# Mutating a nanobody against a Rhodococcus OB domain protein

The target is a transport-associated OB type 2 domain-containing protein from Rhodococcus, possibly represented by a single domain. Its binding site spans strands and loops, where adjacent arginines lie among acidic and hydrophobic residues.

Target sequence: MTRNAEDLRGIEQIGSPEDVVRAPTSAFVARFLSDATLVDGVAADGTFTSGSLTLEAEGSGPGTLAILPTDIDIVPGSAGDTGEVSGTVTSSLFGRDASDVLVHCDDVDFRCSTRGPRPEVGETVGLSVRRSFFYPH

Starting nanobody: EVQLVESGGGLVQPGGSLRLSCVGSGRTSSIDSTGWYRQAPGQEPEFLARIFRSGRTFYADSVKGRFTISRDLAKSTVYLQMDYLKPEDTAVYYCNAAIRQSPDDAWGQGTQVTVSS

In silico complex, binder last:
């Protein structure tokens, strides 16, 4: 039996709303309603920087980047070759539909919700951030 | 909307190569990143590789050095070149597109890859 590819998203919408599904309207909404990771930094030329972190983002100038937990893929092993986010798992909680994982990188705790293999606390992992939302200051 | 169609799967001997294609249609300019995943029977889905709008790439350790993600923007196509294939690479392979300023993703229907003598 071929699995529906949409099951790979980790979250399914119950009963399609008549309203268009869209990005959170603010960083506050992203954090409050979607448990997003918020990072302050500067966007320029398709890139967002905050200390040593570099992520993809559209926008320019100072602002807050919001990353939804379901938009992060956790990748076991080293991510140093790619230059993406790499950190240490500080919390890994089993859930029925998805696991809730915290990954510490620099001064940021990334909040992840994953259907893939659940990492163990203390493990070094890479994070692939599929998309983000930039809110200028 | 964005639709994705995978192709290029098939039967291949161990040590062989395949190139998978993920052709996008619709509002493909709204894609932030495109990635590949696979799922073997009875296993959890596995992230393999992703290519971002900037052209940067990211690979899972399990395929690093053997798989290469690339793109042809003019054709709205993302490729997964798979070299040195092993029986454990047998799975259905899916492409995924993360859509800019939307929580929704686009997924293809999948293409079967079977690595067997």
């Amino acid at each position: 039996m071929t699995r529906n590819a949409e099951d790979l998203r980790g979250i399914e919408q119950i009963g399609s709303p008549e309203d268009v599904v869209r990005a959170p309207t603010s960083a506050f909404v992203a954090r409050f309603l979607s448990d997003a990771t918020l990072v302050d930094g500067v966007a320029a030329d398709g890139t967002f920087t905050s200390g040593s972190l570099t992520l993809e983002a559209e926008g320019s100038g100072p602002g807050t980047l919001a990353i939804l937990p379901t938009d992060i893929d956790i990748v076991p092993g080293s991510a140093g070759d790619t230059g993406e986010v790499s950190g240490t798992v500080t919390s890994s909680l089993f859930g029925r539909d998805a696991s809730d994982v915290l990954v510490h990188c620099d001064d940021v705790d990334f909040r992840c919700s994953t259907r893939g293999p659940r990492p163990e606390v203390g493990e070094t992992v890479g994070l692939s951030v599929r998309r983000s939302f930039f809110y200028p200051h | 909307e964005v639709q994705l169609v995978e192709s290029g799967g098939g039967l291949v001997q161990p040590g062989g190569s395949l190139r998978l294609s993920c052709v996008g249609s619709g509002r493909t300019s709204s894609i932030d990143s495109t990635g590949w995943y696979r799922q073997a029977p009875g296993q959890e889905p596995e992230f393999l590789a992703r290519i971002f709008r900037s052209g940067r790439t990211f690979y899972a350790d399990s395929v690093k050095g053997r798989f290469t993600i690339s793109r042809d923007l003019a054709k709205s196509t993302v490729y997964l070149q798979m070299d040195y294939l092993k029986p454990e690479d047998t799975a259905v392979y899916y492409c995924n597109a993360a859509i800019r300023q939307s929580p929704d993703d686009a997924w293809g229907q999948g293409t079967q890859v079977t690595v067997s003598s």

Numbering is sequential along each chain, not by an antibody scheme. Initially, the nanobody's CDR1 and CDR3 loops meet target Arg130 and Arg131, CDR2 reaches target Glu56, and the framework covers target Asp73. All structures and binding effects described here come from computation rather than experiment. Each candidate is made from, and compared with, the best design so far, called the working design.

## 1. Arg50Met and Asp105Asn

Given Arg50Met and Asp105Asn, the model expects greatly diminished binding. CDR2 Arg50 originally lies against target Arg130 despite their like charges, while CDR3 Asp105 forms salt bridges with target Arg130 and Arg131. The candidate cannot be placed reliably, so neither mutation can be singled out.

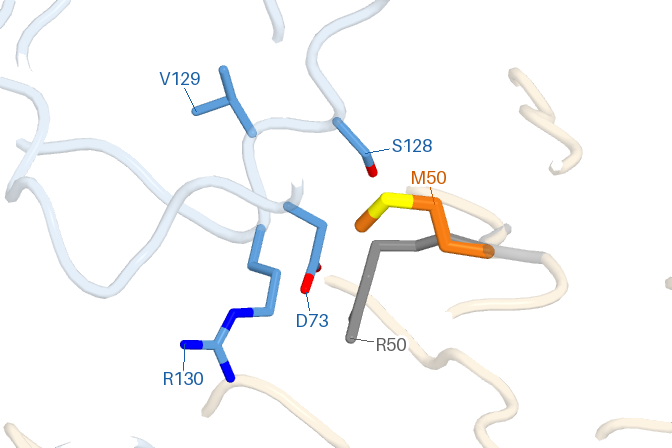
Arg50Met overlaid on the earlier pose, with the old side chain gray, the new one orange, and target residues including Asp73 and Arg130 blue. These views use one predicted model apiece and draw its polar contacts as dashes; the text follows the consensus of the predictions, so the two can differ.

## 2. Phe58Met and Ala98Val

The predicted outcome for Phe58Met with Ala98Val is a large loss. CDR2 Phe58 covers a target patch including Val75 and Leu127, and CDR3 Ala98 sits against target Arg130 and Arg131. Removing the ring or crowding the arginines could be responsible, but no dependable complex emerges.

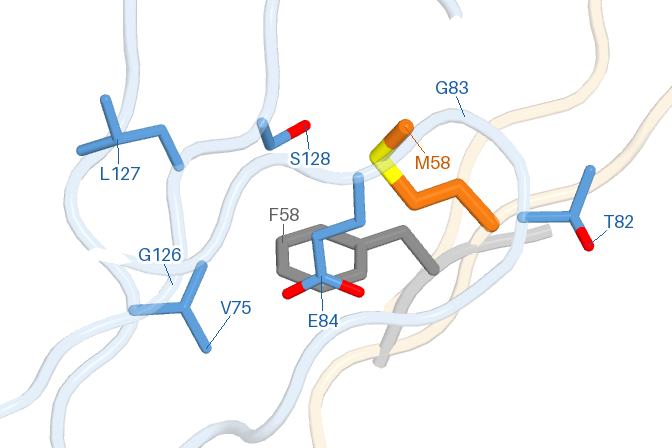
Phe58Met beside target Val75, Glu84 and Leu127.

## 3. Phe58Tyr and Asp105Gln

Under Phe58Tyr and Asp105Gln, predicted binding is better. The tyrosine leaves the phenylalanine's patch for target Thr82 and Gly83. The glutamine trades salt bridges for hydrogen bonds to target Asp71, Arg130 and the Thr70 backbone, plausibly relieving repulsion from Asp71. Framework Glu44 also reaches target Pro117. Both mutations are carried forward, their separate contributions unresolved.

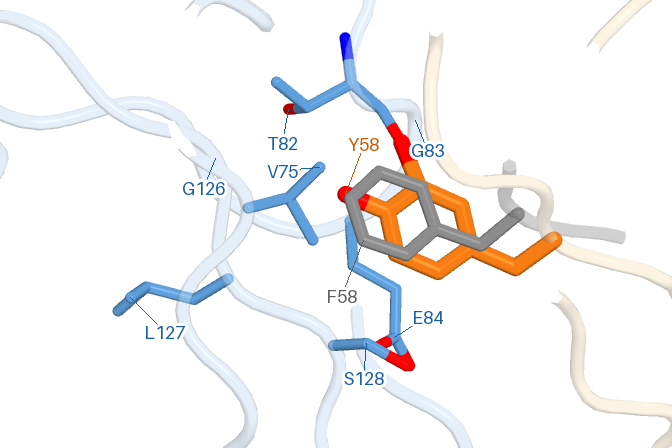
Phe58Tyr beside target Val75, Thr82 and Gly83.

## 4. Asn96Asp and Ile99Met

With Asn96Asp and Ile99Met in CDR3, the nanobody is expected to bind less avidly than the working design. Position 96 still grazes target Arg130, and position 99 keeps its backbone hydrogen bond to target Arg131. The cost may be indirect: although binder Trp107 gains contact with target Ile11, binder Gln105 loses its bond to target Asp71, and binder Glu44 leaves target Pro117.

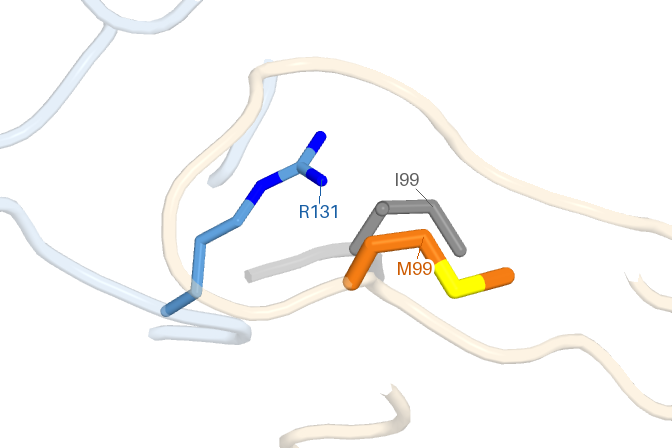
Ile99Met beside target Arg131.

## 5. Phe52Ile

Given Phe52Ile, the model expects sharply diminished binding. The CDR2 phenylalanine rests against target Glu56 and Arg130. A branched aliphatic group may substitute poorly for its flat ring, although the candidate's placement is too uncertain to confirm this.

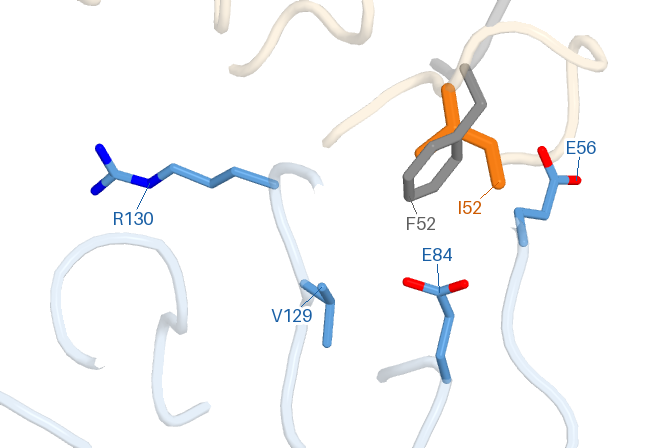
Phe52Ile beside target Glu56 and Arg130.

## 6. Pro103Ile and Asp104Arg

For Pro103Ile with Asp104Arg, the computed outcome is a heavy loss. Both original CDR3 residues hydrogen-bond through their backbones to target Arg131, and the proline touches target Val21 and Arg22. Introducing positive charge near Arg131 may be unfavorable here, but no credible pose is available to inspect.

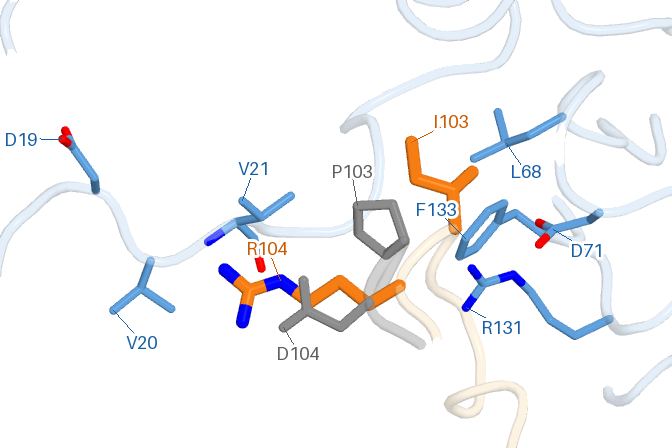
Pro103Ile and Asp104Arg overlaid on the earlier pose, near target Val21, Leu68 and Arg131.

## 7. Ser33Gly and Asp104Ile

Under Ser33Gly and Asp104Ile, modelled binding is far worse. Glycine removes the CDR1 hydroxyl that bonds to the backbone of target Arg130, while isoleucine removes a negative charge near target Arg131. Either could matter, and the resulting geometry is unresolved.

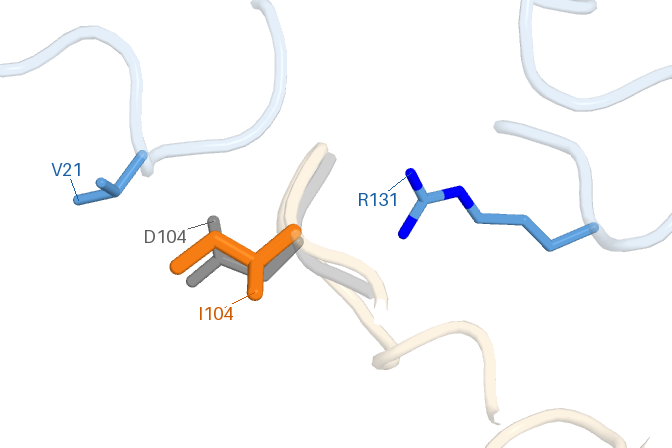
Asp104Ile beside target Val21 and Arg131.

## 8. Arg50Leu

The nanobody with Arg50Leu is predicted to bind much less avidly. Leucine removes the apparent repulsion between binder Arg50 and target Arg130, yet yields no convincing complex. As in candidate 1, a hydrophobic replacement fares badly, suggesting that arginine's reach or polar tip outweighs the charge penalty.

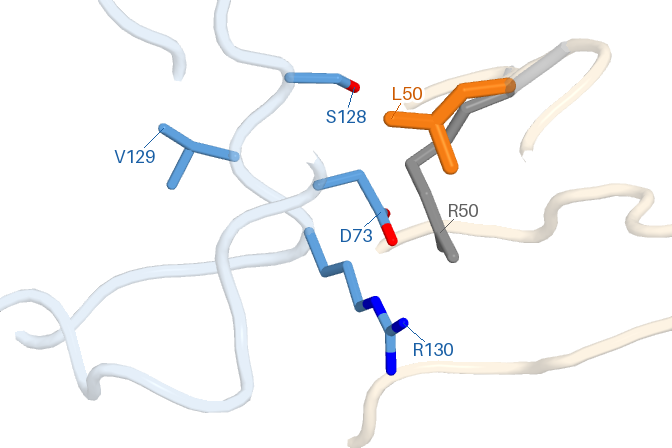
Arg50Leu overlaid on the earlier pose, near target Asp73 and Arg130.

## 9. Ser33Ala

Given Ser33Ala, expected binding is greatly diminished. The serine's hydrogen bond to the target Arg130 backbone disappears, alanine finds no consistent partner, and the nanobody adopts a different pose. The hydroxyl therefore probably helps set the binding orientation.

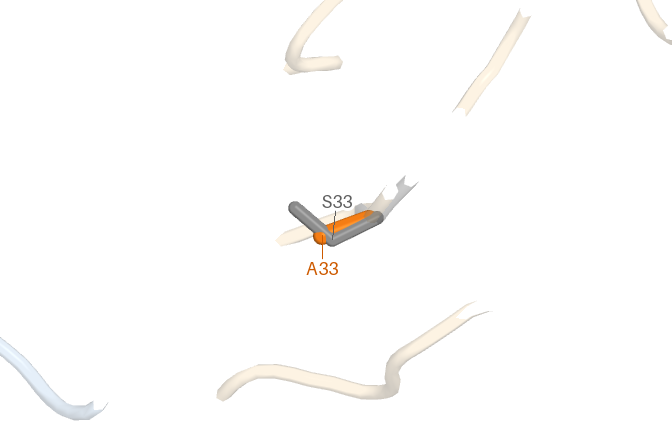
Ser33Ala, with the old binder overlaid on the new pose and no target residue close enough to draw.

## 10. Asn96Tyr

Relative to the working design, Asn96Tyr gives a large predicted loss. The asparagine only brushes target Arg130, and the tyrosine candidate has no trustworthy placement. The ring may be too bulky, though so slight an original contact explains little.

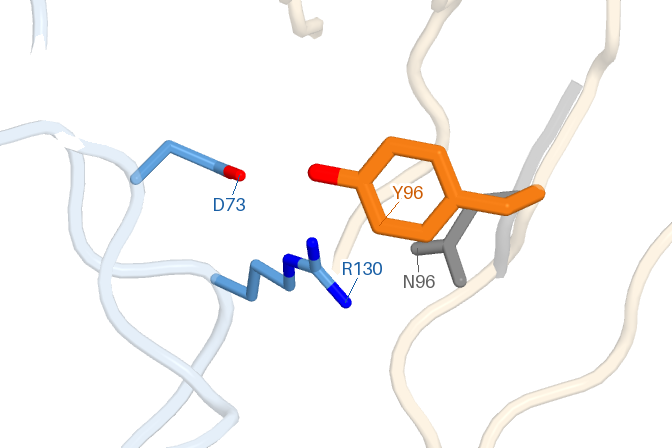
Asn96Tyr overlaid on the earlier pose, near target Asp73 and Arg130.

## 11. Ser102Trp

Under Ser102Trp, computed binding is worse. This CDR3 position exchanges its backbone hydrogen bond to target Arg131 for packing against target Val21, Arg22, Pro24 and Phe133, while binder Pro103 loses contact with Arg22. The added surface apparently fails to compensate.

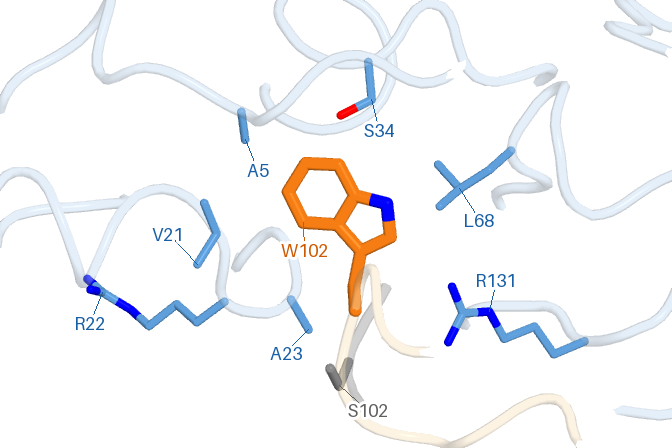
Ser102Trp beside target Val21, Arg22 and Arg131.

## 12. Pro103Ile

With Pro103Ile alone, the nanobody is expected to bind more avidly. Isoleucine preserves the backbone bond to target Arg131 and nestles against target Val21, Pro24 and Leu68. It also forms a backbone-to-backbone hydrogen bond with Val21, plausibly through the amide hydrogen that proline lacks. The mutation joins the working design, and implicates Asp104Arg in candidate 6's loss.

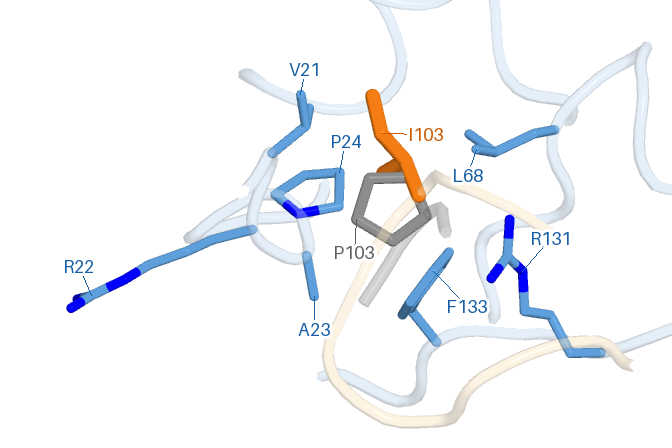
Pro103Ile beside target Val21, Pro24, Leu68 and Arg131.

## 13. Phe52Arg and Asp104Arg

Given Phe52Arg and Asp104Arg, the model expects improved binding. Binder Arg52 retains the contact with target Glu56, adding a salt bridge to target Glu84 and a hydrogen bond to the target Val129 backbone. Binder Tyr58 now bonds to Glu56, and position 104 keeps its backbone bond to target Arg131. Since only Phe52Arg separates this candidate from candidate 6, it accounts for the recovery. Both mutations are retained.

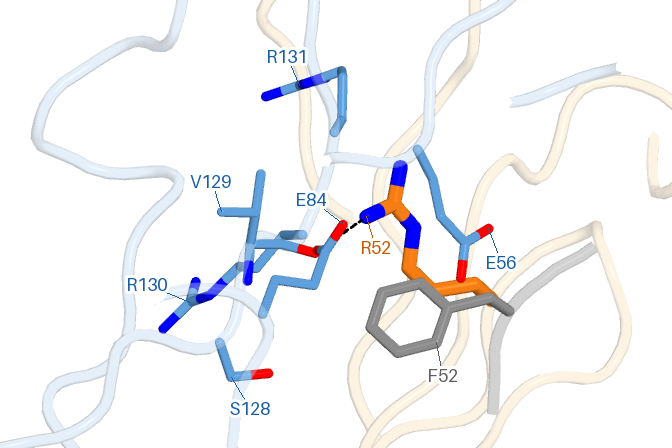
Phe52Arg beside target Glu56, Glu84 and Val129.

## 14. Ile99Trp and Gln101Val

The modelled outcome for Ile99Trp with Gln101Val is a large loss. In CDR3, Ile99 bonds through its backbone to target Arg131, while Gln101 merely skims target Arg22, Ala23 and Phe133. Added bulk or branching might distort the loop, but the candidate cannot be positioned with confidence.

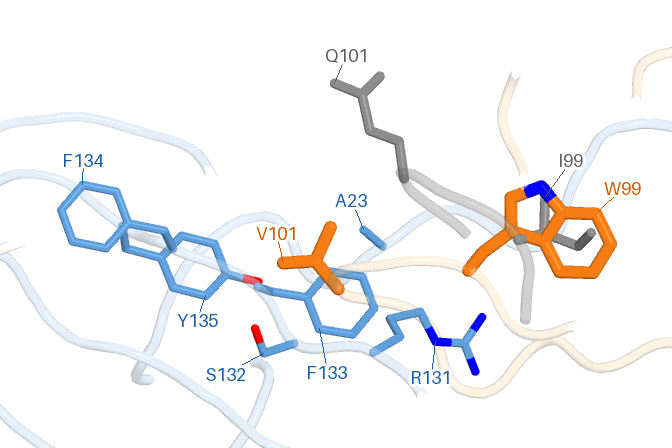
Ile99Trp and Gln101Val overlaid on the earlier pose, near target Ala23, Arg131 and Phe133.

## 15. Arg104Asn

Under Arg104Asn, predicted binding is essentially unaffected. The backbone bond to target Arg131 persists, and binder Arg53 gains a salt bridge to target Glu58. The arginine side chain at position 104 thus seems dispensable, although the working design keeps it.

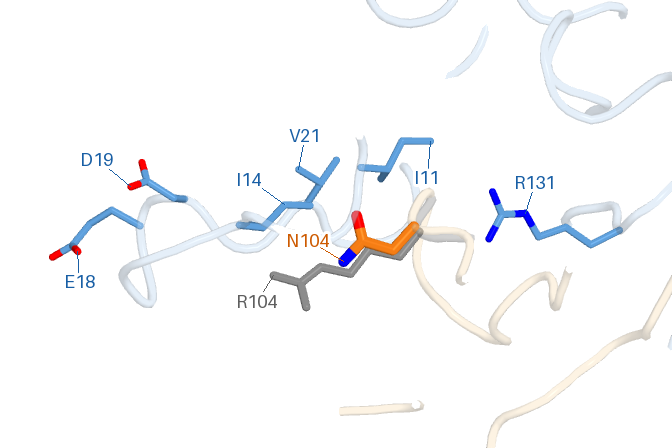
Arg104Asn beside target Glu18, Asp19 and Arg131.

## 16. Arg52Asp

The nanobody with Arg52Asp is predicted to bind far less avidly. A short acid replaces the arginine that engages target Glu56, Glu84 and Val129. No reliable pose results, but a lost salt bridge and repulsion from the glutamates are likely causes.

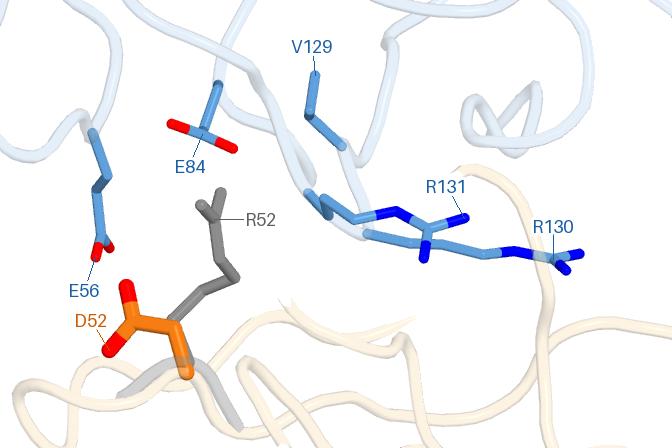
Arg52Asp overlaid on the earlier pose, near target Glu56, Glu84 and Val129.

## The final design and the target's preferences

Candidate 13 is the best overall, with far better predicted binding than the start. It carries Phe52Arg, Phe58Tyr, Pro103Ile, Asp104Arg and Asp105Gln.

Final sequence: EVQLVESGGGLVQPGGSLRLSCVGSGRTSSIDSTGWYRQAPGQEPEFLARIRRSGRTYYADSVKGRFTISRDLAKSTVYLQMDYLKPEDTAVYYCNAAIRQSIRQAWGQGTQVTVSS

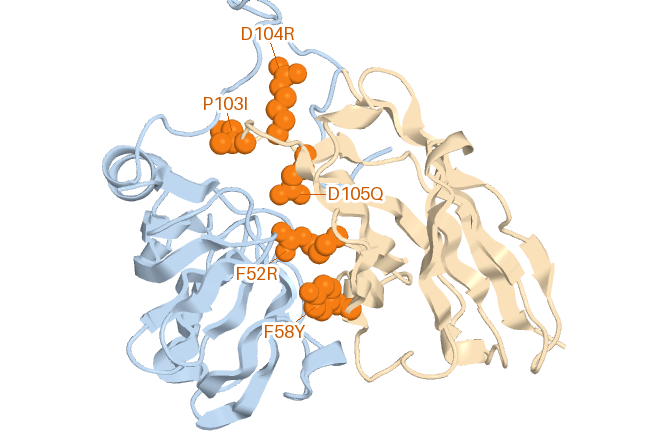
The final complex, with the target pale blue, the binder pale orange, and side chains differing from the start as orange spheres.

The predictions favor a binder organized around target Arg130 and Arg131. Binder Ser33 supplies a hydroxyl to the former's backbone, with Arg50 alongside, while the CDR3 backbone at positions 99 and 102–104 holds the latter. Framework aromatics Tyr37 and Phe47, never varied, cover target Asp73.

Around this core, the favored binder residues are arginine at 52, facing target Glu56 and Glu84, and hydrophobic isoleucine at 103, against target Val21 and Leu68. The neutral hydrogen-bonding residues Tyr58 and Gln105 are supported as a pair, and position 104 accepts arginine or asparagine when Arg52 is present. The predictions discourage an acid or isoleucine at 52, hydrophobic replacement of Arg50, removal of the Ser33 hydroxyl, and large aromatics at 96, 102 and possibly 99.